Side-chain recognition between a minibinder and a LytTR family regulator

The target, a LytTR family transcriptional regulator from Saprospirales (possibly a single domain of it): MKMIKLPNEALPLRSRYGGITRPPHSGRKVALPTIDGFIFKRVEQIVLLEAEGNYTSLQFADGSQILVCKTLRNTENMLARHPQFIRIHRSYTINLNHLEKYIRGKGGYVVMENGRNISVSNSRKPMFMQALEYYFGKGEE

The starting design, an 80-residue minibinder: MSVRLRNPVAYAEQAKRAVAHDRRALAEHIRNGMRGLSGGEYEERYDTLSDNFATAQRLHRKSLRTVAEQRAEDRRAAQQ

Modelled complex:
Amino acid sequence: MKMIKLPNEALPLRSRYGGITRPPHSGRKVALPTIDGFIFKRVEQIVLLEAEGNYTSLQFADGSQILVCKTLRNTENMLARHPQFIRIHRSYTINLNHLEKYIRGKGGYVVMENGRNISVSNSRKPMFMQALEYYFGKGEE
Amino acid sequence: MSVRLRNPVAYAEQAKRAVAHDRRALAEHIRNGMRGLSGGEYEERYDTLSDNFATAQRLHRKSLRTVAEQRAEDRRAAQQ
């Protein structure tokens, strides 16, 4: 099987003599293209992604925001090797590691650890529930 | 629900630069004209770039409201 190179791995930071194909022991960084150049952030710090036309707004655990010069889809492609990211709305992708709770019902929504409430699109609810079971239900079946 | 941002001014400046970038991209498209594009292709790209510019402007206005809201919160807290 041929492996497709993930977008966020296109720019290894230490390729000069000891190229590393897997992240260090603690958080892996992603290179985020902004108007001013690249900003390098730990992936585990990303709480959610919000679509803004051809831009994506990233919210971080420390309360900072970064405006990324990529669409939501292209930004997701940069994060594709990280299974914690799931699209729940045409405009929103969340990091499951920052999910606080999911409120069921007709207008079901997630509450993120940074205080954001985001509705889950009706068409995406089955896949979202499957992702929760897979991601958090590991261990005993 | 509004989330308190660590540096809302820096984010507003990012949004402002996005406005400038999208304005330039739209202007370049207009200056280049059709350049072998069909009329439909030219119009579709024009509409996309125009929407991007309008979106960046809306984002910038939203970010400025966040700055103003947090400054007002800070002033009220300082009265304690």
């Amino acid at each position: 099987m041929k492996m497709i190179k993930l977008p966020n791995e296109a720019l290894p930071l230490r390729s000069r003599y000891g190229g590393i194909t897997r992240p260090p022991h603690s958080g892996r960084k992603v290179a985020l293209p902004t108007i001013d150049g690249f900003i390098f952030k730990r992936v585990e710090q990303i709480v959610l992604l919000e679509a803004e036309g051809n831009y994506t707004s990233l919210q971080f655990a420390d309360g900072s925001q970064i405006l990324v010069c990529k669409t939501l889809r292209n930004t997701e492609n940069m994060l594709a090797r990280h299974p914690q990211f799931i699209r729940i709305h045409r405009s929103y992708t969340i990091n499951l590691n920052h999910l606080e709770k999911y409120i069921r019902g007709k207008g079901g929504y997630v509450v993120m650890e940074n205080g954001r409430n985001i509705s889950v699109s009706n068409s995406r609810k089955p896949m979202f529930m499957q992702a929760l079971e897979y991601y958090f239900g590991k261990g005993e079946e | 629900m509004s989330v308190r941002l660590r540096n809302p001014v820096a984010y507003a400046e990012q949004a402002k630069r996005a406005v400038a970038h999208d304005r330039r991209a739209l202007a370049e498209h207009i200056r280049n004209g059709m350049r072998g594009l069909s009329g439909g292709e030219y119009e579709e790209r024009y509409d996309t770039l125009s929407d991007n510019f309008a979106t960046a402007q809306r984002l910038h206005r939203k970010s400025l409201r966040t700055v103003a809201e947090q400054r007002a919160e800070d002033r009220r807290a300082a009265q304690q």

The site comprised several strands of the target and their adjoining loops. It presented hydrophobic surface at Ile35, Tyr55 and Leu67, along with polar groups at Asp36, Glu52, Asn54 and Asp62. The binder met it with an N-terminal loop and two helices. Every structure and outcome described here was computed, and none was measured. Each variant carried one substitution in the baseline, meaning the best design up to that point, which was initially the starting design.

1. N7H replaced a residue in the binder's N-terminal loop that had no persistent contact with the target. Predicted binding was essentially unchanged, and the baseline was retained. His7 only grazed target Gly63 and Ser64, probably too lightly to matter.

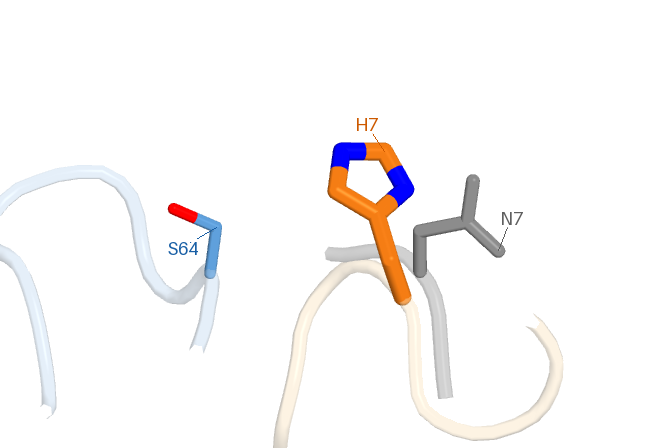
N7H beside target Ser64, with the old side chain in gray, the new one in orange and the target residue in blue. In every panel, a dashed line is a polar contact in that particular model; some don't hold up in repeat predictions, and the text doesn't count them.

2. Q14L altered binder helix 1, where Gln14 formed hydrogen bonds to the backbone of target Gln65 and Leu67. The substitution was predicted to weaken binding greatly and was discarded. The variant could not be placed reliably on the target. A leucine side chain cannot form hydrogen bonds, so it may have left polar target groups covered but unpaired.

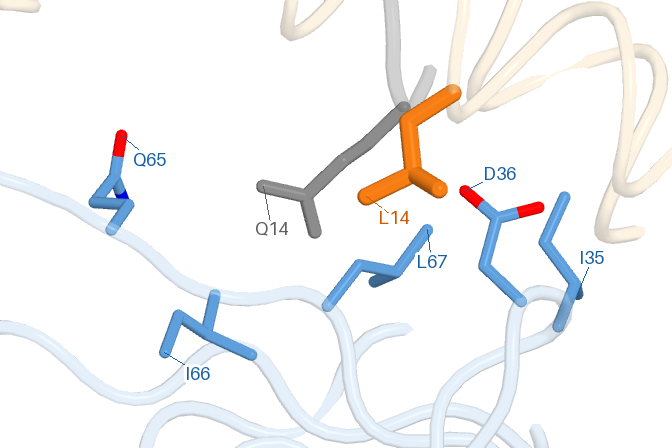
Q14L with target Ile35, Asp36, Gln65, Ile66 and Leu67.

3. Q14F exchanged the same backbone-bonded amide for an aromatic ring. A large reduction in affinity was expected, and Gln14 stayed. No dependable bound arrangement emerged. Phenylalanine presumably shared leucine's lack of a polar tip while demanding more room.

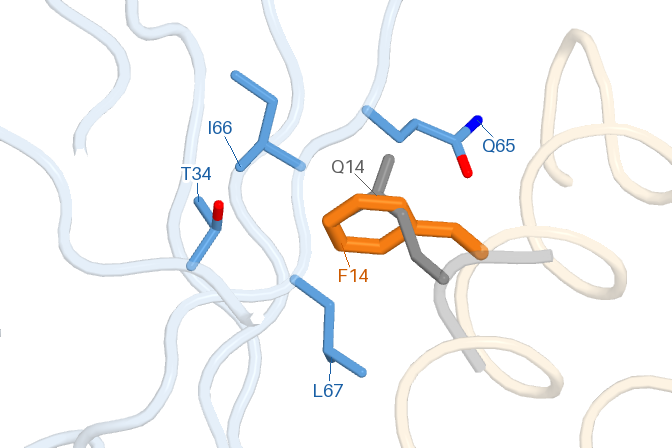
Q14F with target Thr34, Gln65, Ile66 and Leu67.

4. Q14E converted that amide, the partner of the target backbone at Gln65 and Leu67, into a carboxylate of similar shape. Expected affinity remained about level, so the baseline stood. Glu14 accepted a hydrogen bond from the backbone of target Leu67 and rested against that residue, while binder Asn7 gained contact with target Ser64 and a hydrogen bond to the Gln65 backbone. The position appeared to need a slender polar side chain more than a particular charge.

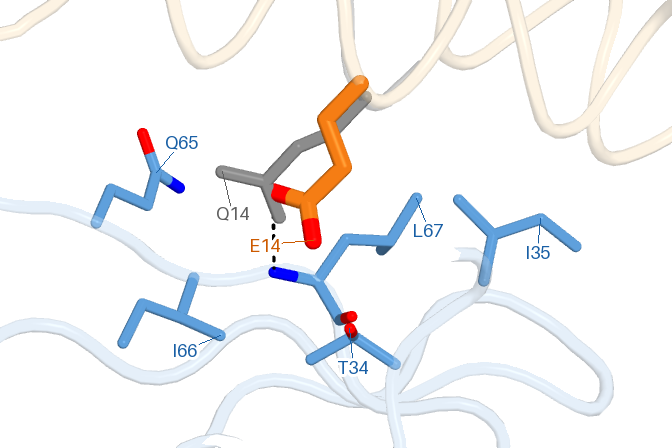
Q14E with target Thr34, Ile35, Gln65, Ile66 and Leu67.

5. L59Y enlarged a residue of binder helix 2 that lay against target Glu52 and Leu67. Binding was predicted to weaken sharply, and the leucine was kept. The modelled complex was too uncertain to assign new contacts. The longer, rigid tyrosine may not have fitted a space that leucine already filled.

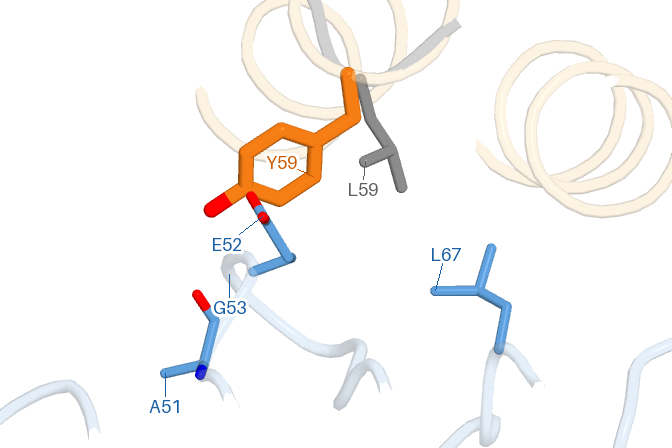
L59Y superimposed on the baseline pose, with target Ala51, Glu52, Gly53 and Leu67.

6. Q14W put an indole where binder Gln14 bonded to the backbone of target Gln65 and Leu67. This was expected to reduce affinity severely, and it was not adopted. No well-defined binding mode was found. Tryptophan can donate a hydrogen bond, but its bulk and its lack of the acceptor oxygen common to glutamine and glutamate probably counted against it.

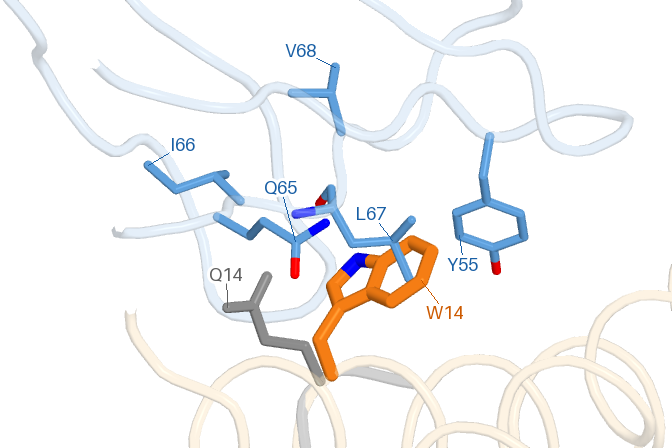
Q14W superimposed on the baseline pose, with target Tyr55 and Gln65 through Val68.

7. V3P changed a binder loop residue that leaned on target Arg116. The prediction showed no appreciable change in binding, and Val3 remained. Pro3 preserved the Arg116 contact and also reached target Asn114, which suggested that either small nonpolar residue could serve here.

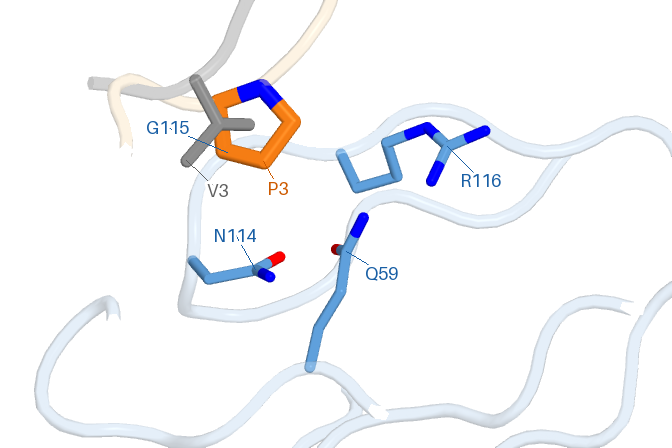
V3P with target Gln59, Asn114, Gly115 and Arg116.

8. N52V replaced an amide on binder helix 2 that touched target Asn54 and formed a hydrogen bond to it. Much weaker binding was predicted, leaving the baseline as it was. The variant's position on the target was unresolved. Loss of the amide pairing was a plausible cause, perhaps compounded by the awkward fit of a β-branched residue.

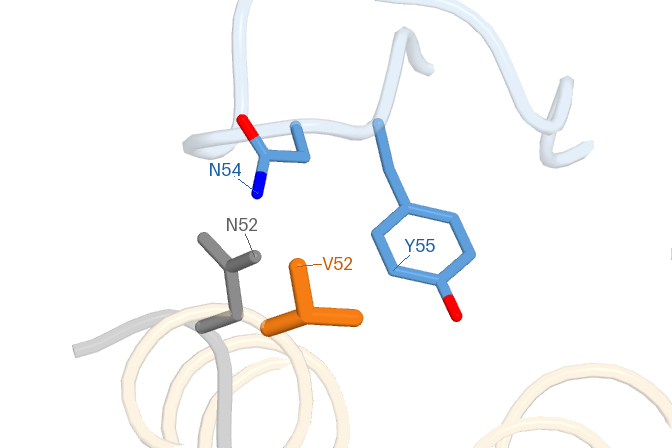
N52V with target Asn54 and Tyr55.

9. N52E gave the same partner of target Asn54 a longer, charged side chain. It was expected to reduce affinity, though less than valine had, and was set aside. Binder Glu52 still touched target Asn54 but made no hydrogen bond, and the salt bridge from binder Arg58 to the target's own Glu52 disappeared. Both variants at this position were consistent with a preference for asparagine's short, hydrogen-bonding amide.

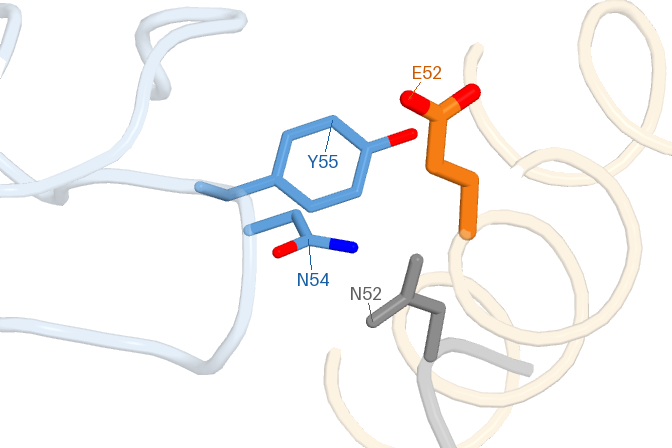
N52E with target Asn54 and Tyr55.

10. D22L changed an aspartate on binder helix 1 that lay against target Tyr55 and was hydrogen-bonded to it. The substitution was predicted to weaken binding and was not carried forward. Leu22 kept contact with the tyrosine without the hydrogen bond, and binder Ala18 lost its own contact with that residue. Nonpolar surface apparently could not replace a polar partner for the tyrosine hydroxyl.

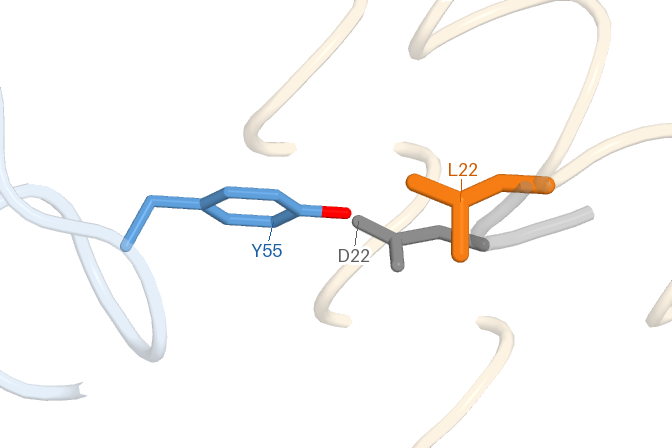
D22L with target Tyr55.

11. Y11Q replaced a tyrosine on binder helix 1 that spanned target Gln65, Ile66 and Leu67 and formed a hydrogen bond to Ser57. Affinity was expected to fall steeply, so Tyr11 was retained. No trustworthy complex was obtained. Glutamine could still offer hydrogen bonds, making the loss of the broad ring across the strand the likelier explanation.

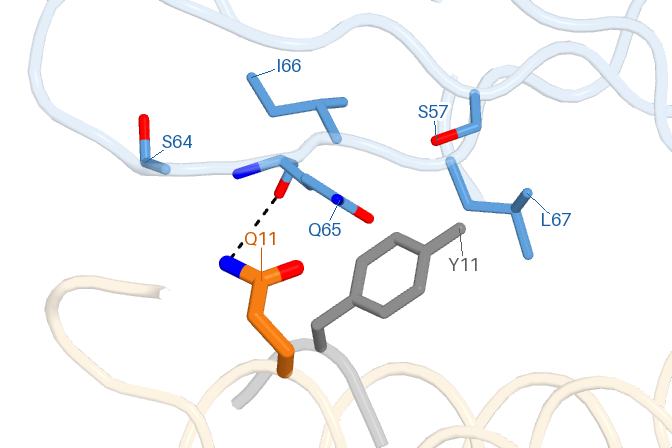
Y11Q with target Ser57 and Ser64 through Leu67.

12. A18L enlarged a residue of binder helix 1 whose methyl group touched target Tyr55. It was predicted to strengthen binding greatly, and the variant became the baseline. Leu18 contacted both Ile35 and Tyr55 of the target. Binder Gln14 lost its hydrogen bond to the target Gln65 backbone, and binder Arg17 no longer packed against target Asp36, although their salt bridge persisted. Burial of more hydrophobic surface probably outweighed these losses.

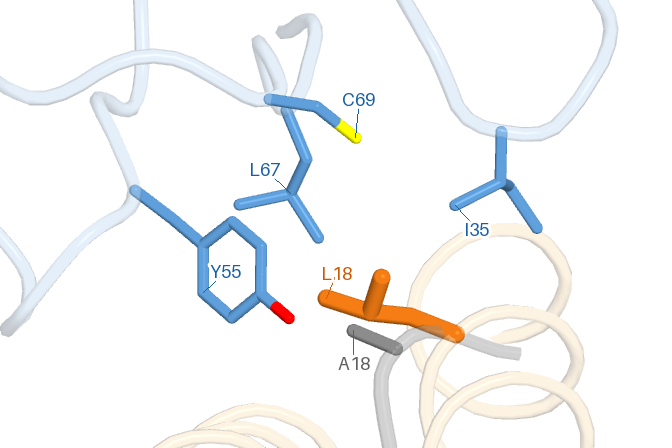
A18L with target Ile35, Tyr55, Leu67 and Cys69.

13. L18I moved the branch point of the binder side chain that now bridged target Ile35 and Tyr55. The isomer was expected to reduce affinity, and Leu18 stayed. Ile18 touched both residues and target Leu67 as well, so the contacts alone did not explain the result. Branching next to the backbone may have suited the helix less well.

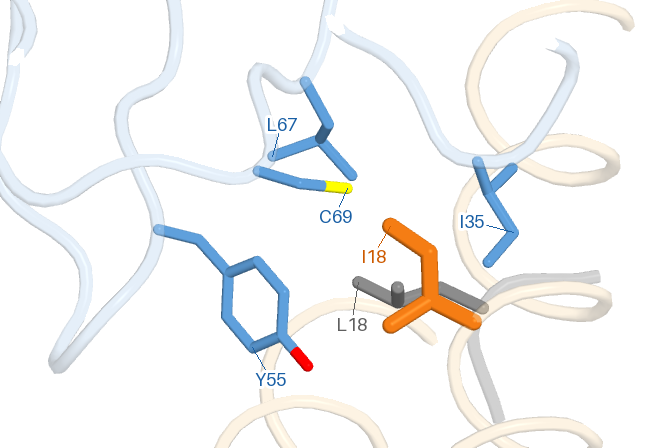
L18I with target Ile35, Tyr55, Leu67 and Cys69.

14. T48V swapped a hydroxyl for a methyl group on binder helix 2, where Thr48 only brushed target Asn54. Binding was predicted to stay much the same, and the baseline was unchanged. Val48 made equally marginal contact, suggesting that neither side chain contributed much.

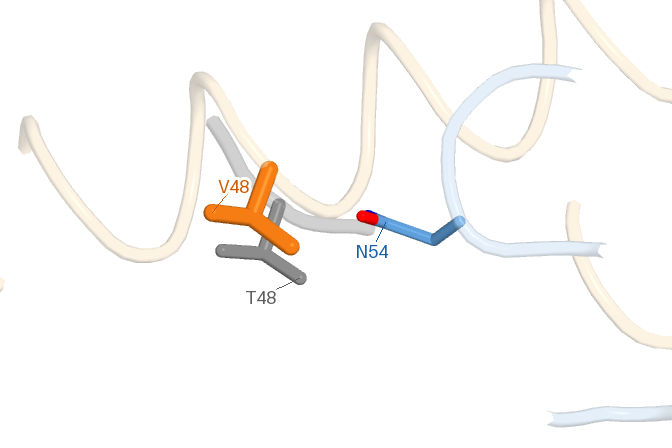
T48V with target Asn54.

15. R17L replaced the arginine on binder helix 1 that formed a salt bridge with target Asp36. No clear shift in affinity was expected, and Arg17 was kept. Leu17 settled against target Ile35, while binder Gln14 lost the packing against target Leu67 that it had in the baseline. The new hydrophobic contact may have roughly offset what was given up.

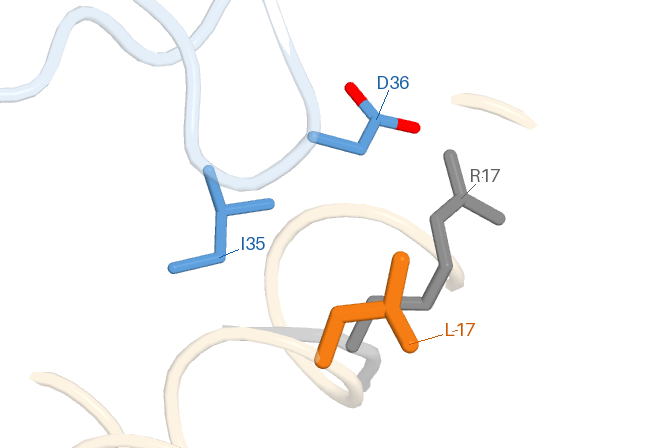
R17L with target Ile35 and Asp36.

16. A15L extended a side chain on binder helix 1 that had scarcely reached target Leu67. The substitution was expected to enhance affinity, and it joined A18L in the baseline. Leu15 packed directly against Leu67. Binder Gln14 lost both its packing and its backbone hydrogen bond there, and binder Tyr11 lost its hydrogen bond to target Ser57. Contact between the leucines seemingly more than repaid these losses.

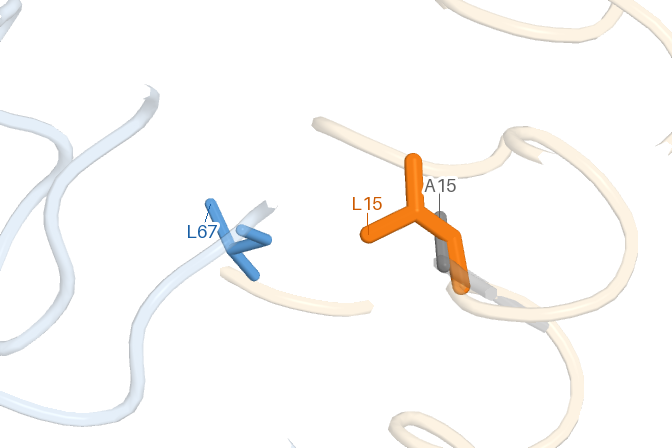
A15L with target Leu67.

17. L15H placed an imidazole where binder Leu15 met target Leu67. Binding was predicted to weaken drastically, and the leucine was retained. The variant had no reliable modelled orientation on the target. A polar ring, costly to strip of water, was probably a poor match for this aliphatic surface.

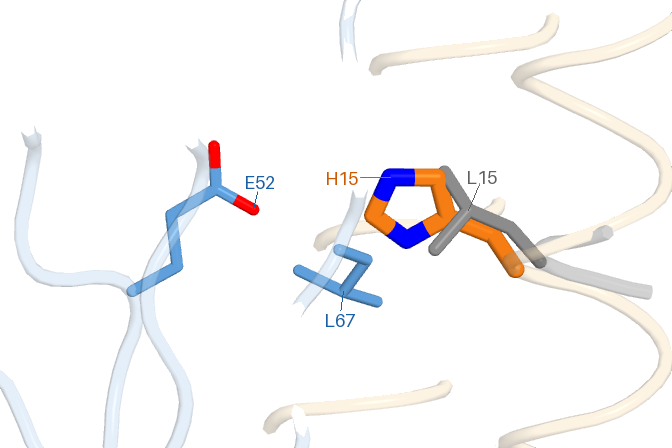
L15H with target Glu52 and Leu67.

The best design overall carried A15L and A18L: MSVRLRNPVAYAEQLKRLVAHDRRALAEHIRNGMRGLSGGEYEERYDTLSDNFATAQRLHRKSLRTVAEQRAEDRRAAQQ

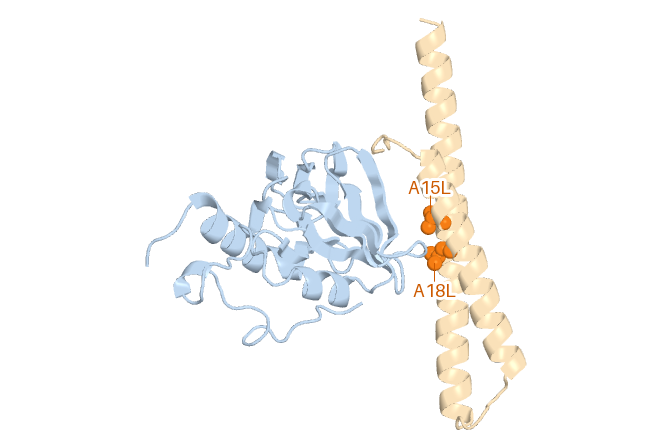
The whole final complex, with the target in pale blue, the binder in pale orange and the side chains introduced by A15L and A18L as orange spheres.

This design had a confidently modelled interface and was predicted to bind far more strongly than the starting design. The predictions favored covering target Ile35, Tyr55 and Leu67 with well-fitted hydrophobic side chains: leucine at binder positions 15, 18 and 59, and the ring of Tyr11 along the strand from Gln65 to Leu67. Shape and polarity both appeared to matter, since histidine at 15, isoleucine at 18, tyrosine at 59 and glutamine at 11 were all disfavored.

Around that patch, the predictions favored keeping polar partners, namely binder Asp22 for target Tyr55 and binder Asn52 for target Asn54. Binder position 14 accepted glutamine or glutamate but not leucine or the aromatic residues tried. Those tests used the starting design, however, and in the final complex Gln14 instead touched target Ile35 and bonded to Asp36. The salt bridges from binder Arg6 to target Asp62 and from binder Arg58 to target Glu52 persisted but were not tested directly, while binder positions 3, 7, 17 and 48 each tolerated the substitution tried. Overall, the predictions favored enlarging alanines that faced hydrophobic target surface to leucine, and avoiding nonpolar replacements for the binder's hydrogen-bonding residues at 14, 22 and 52.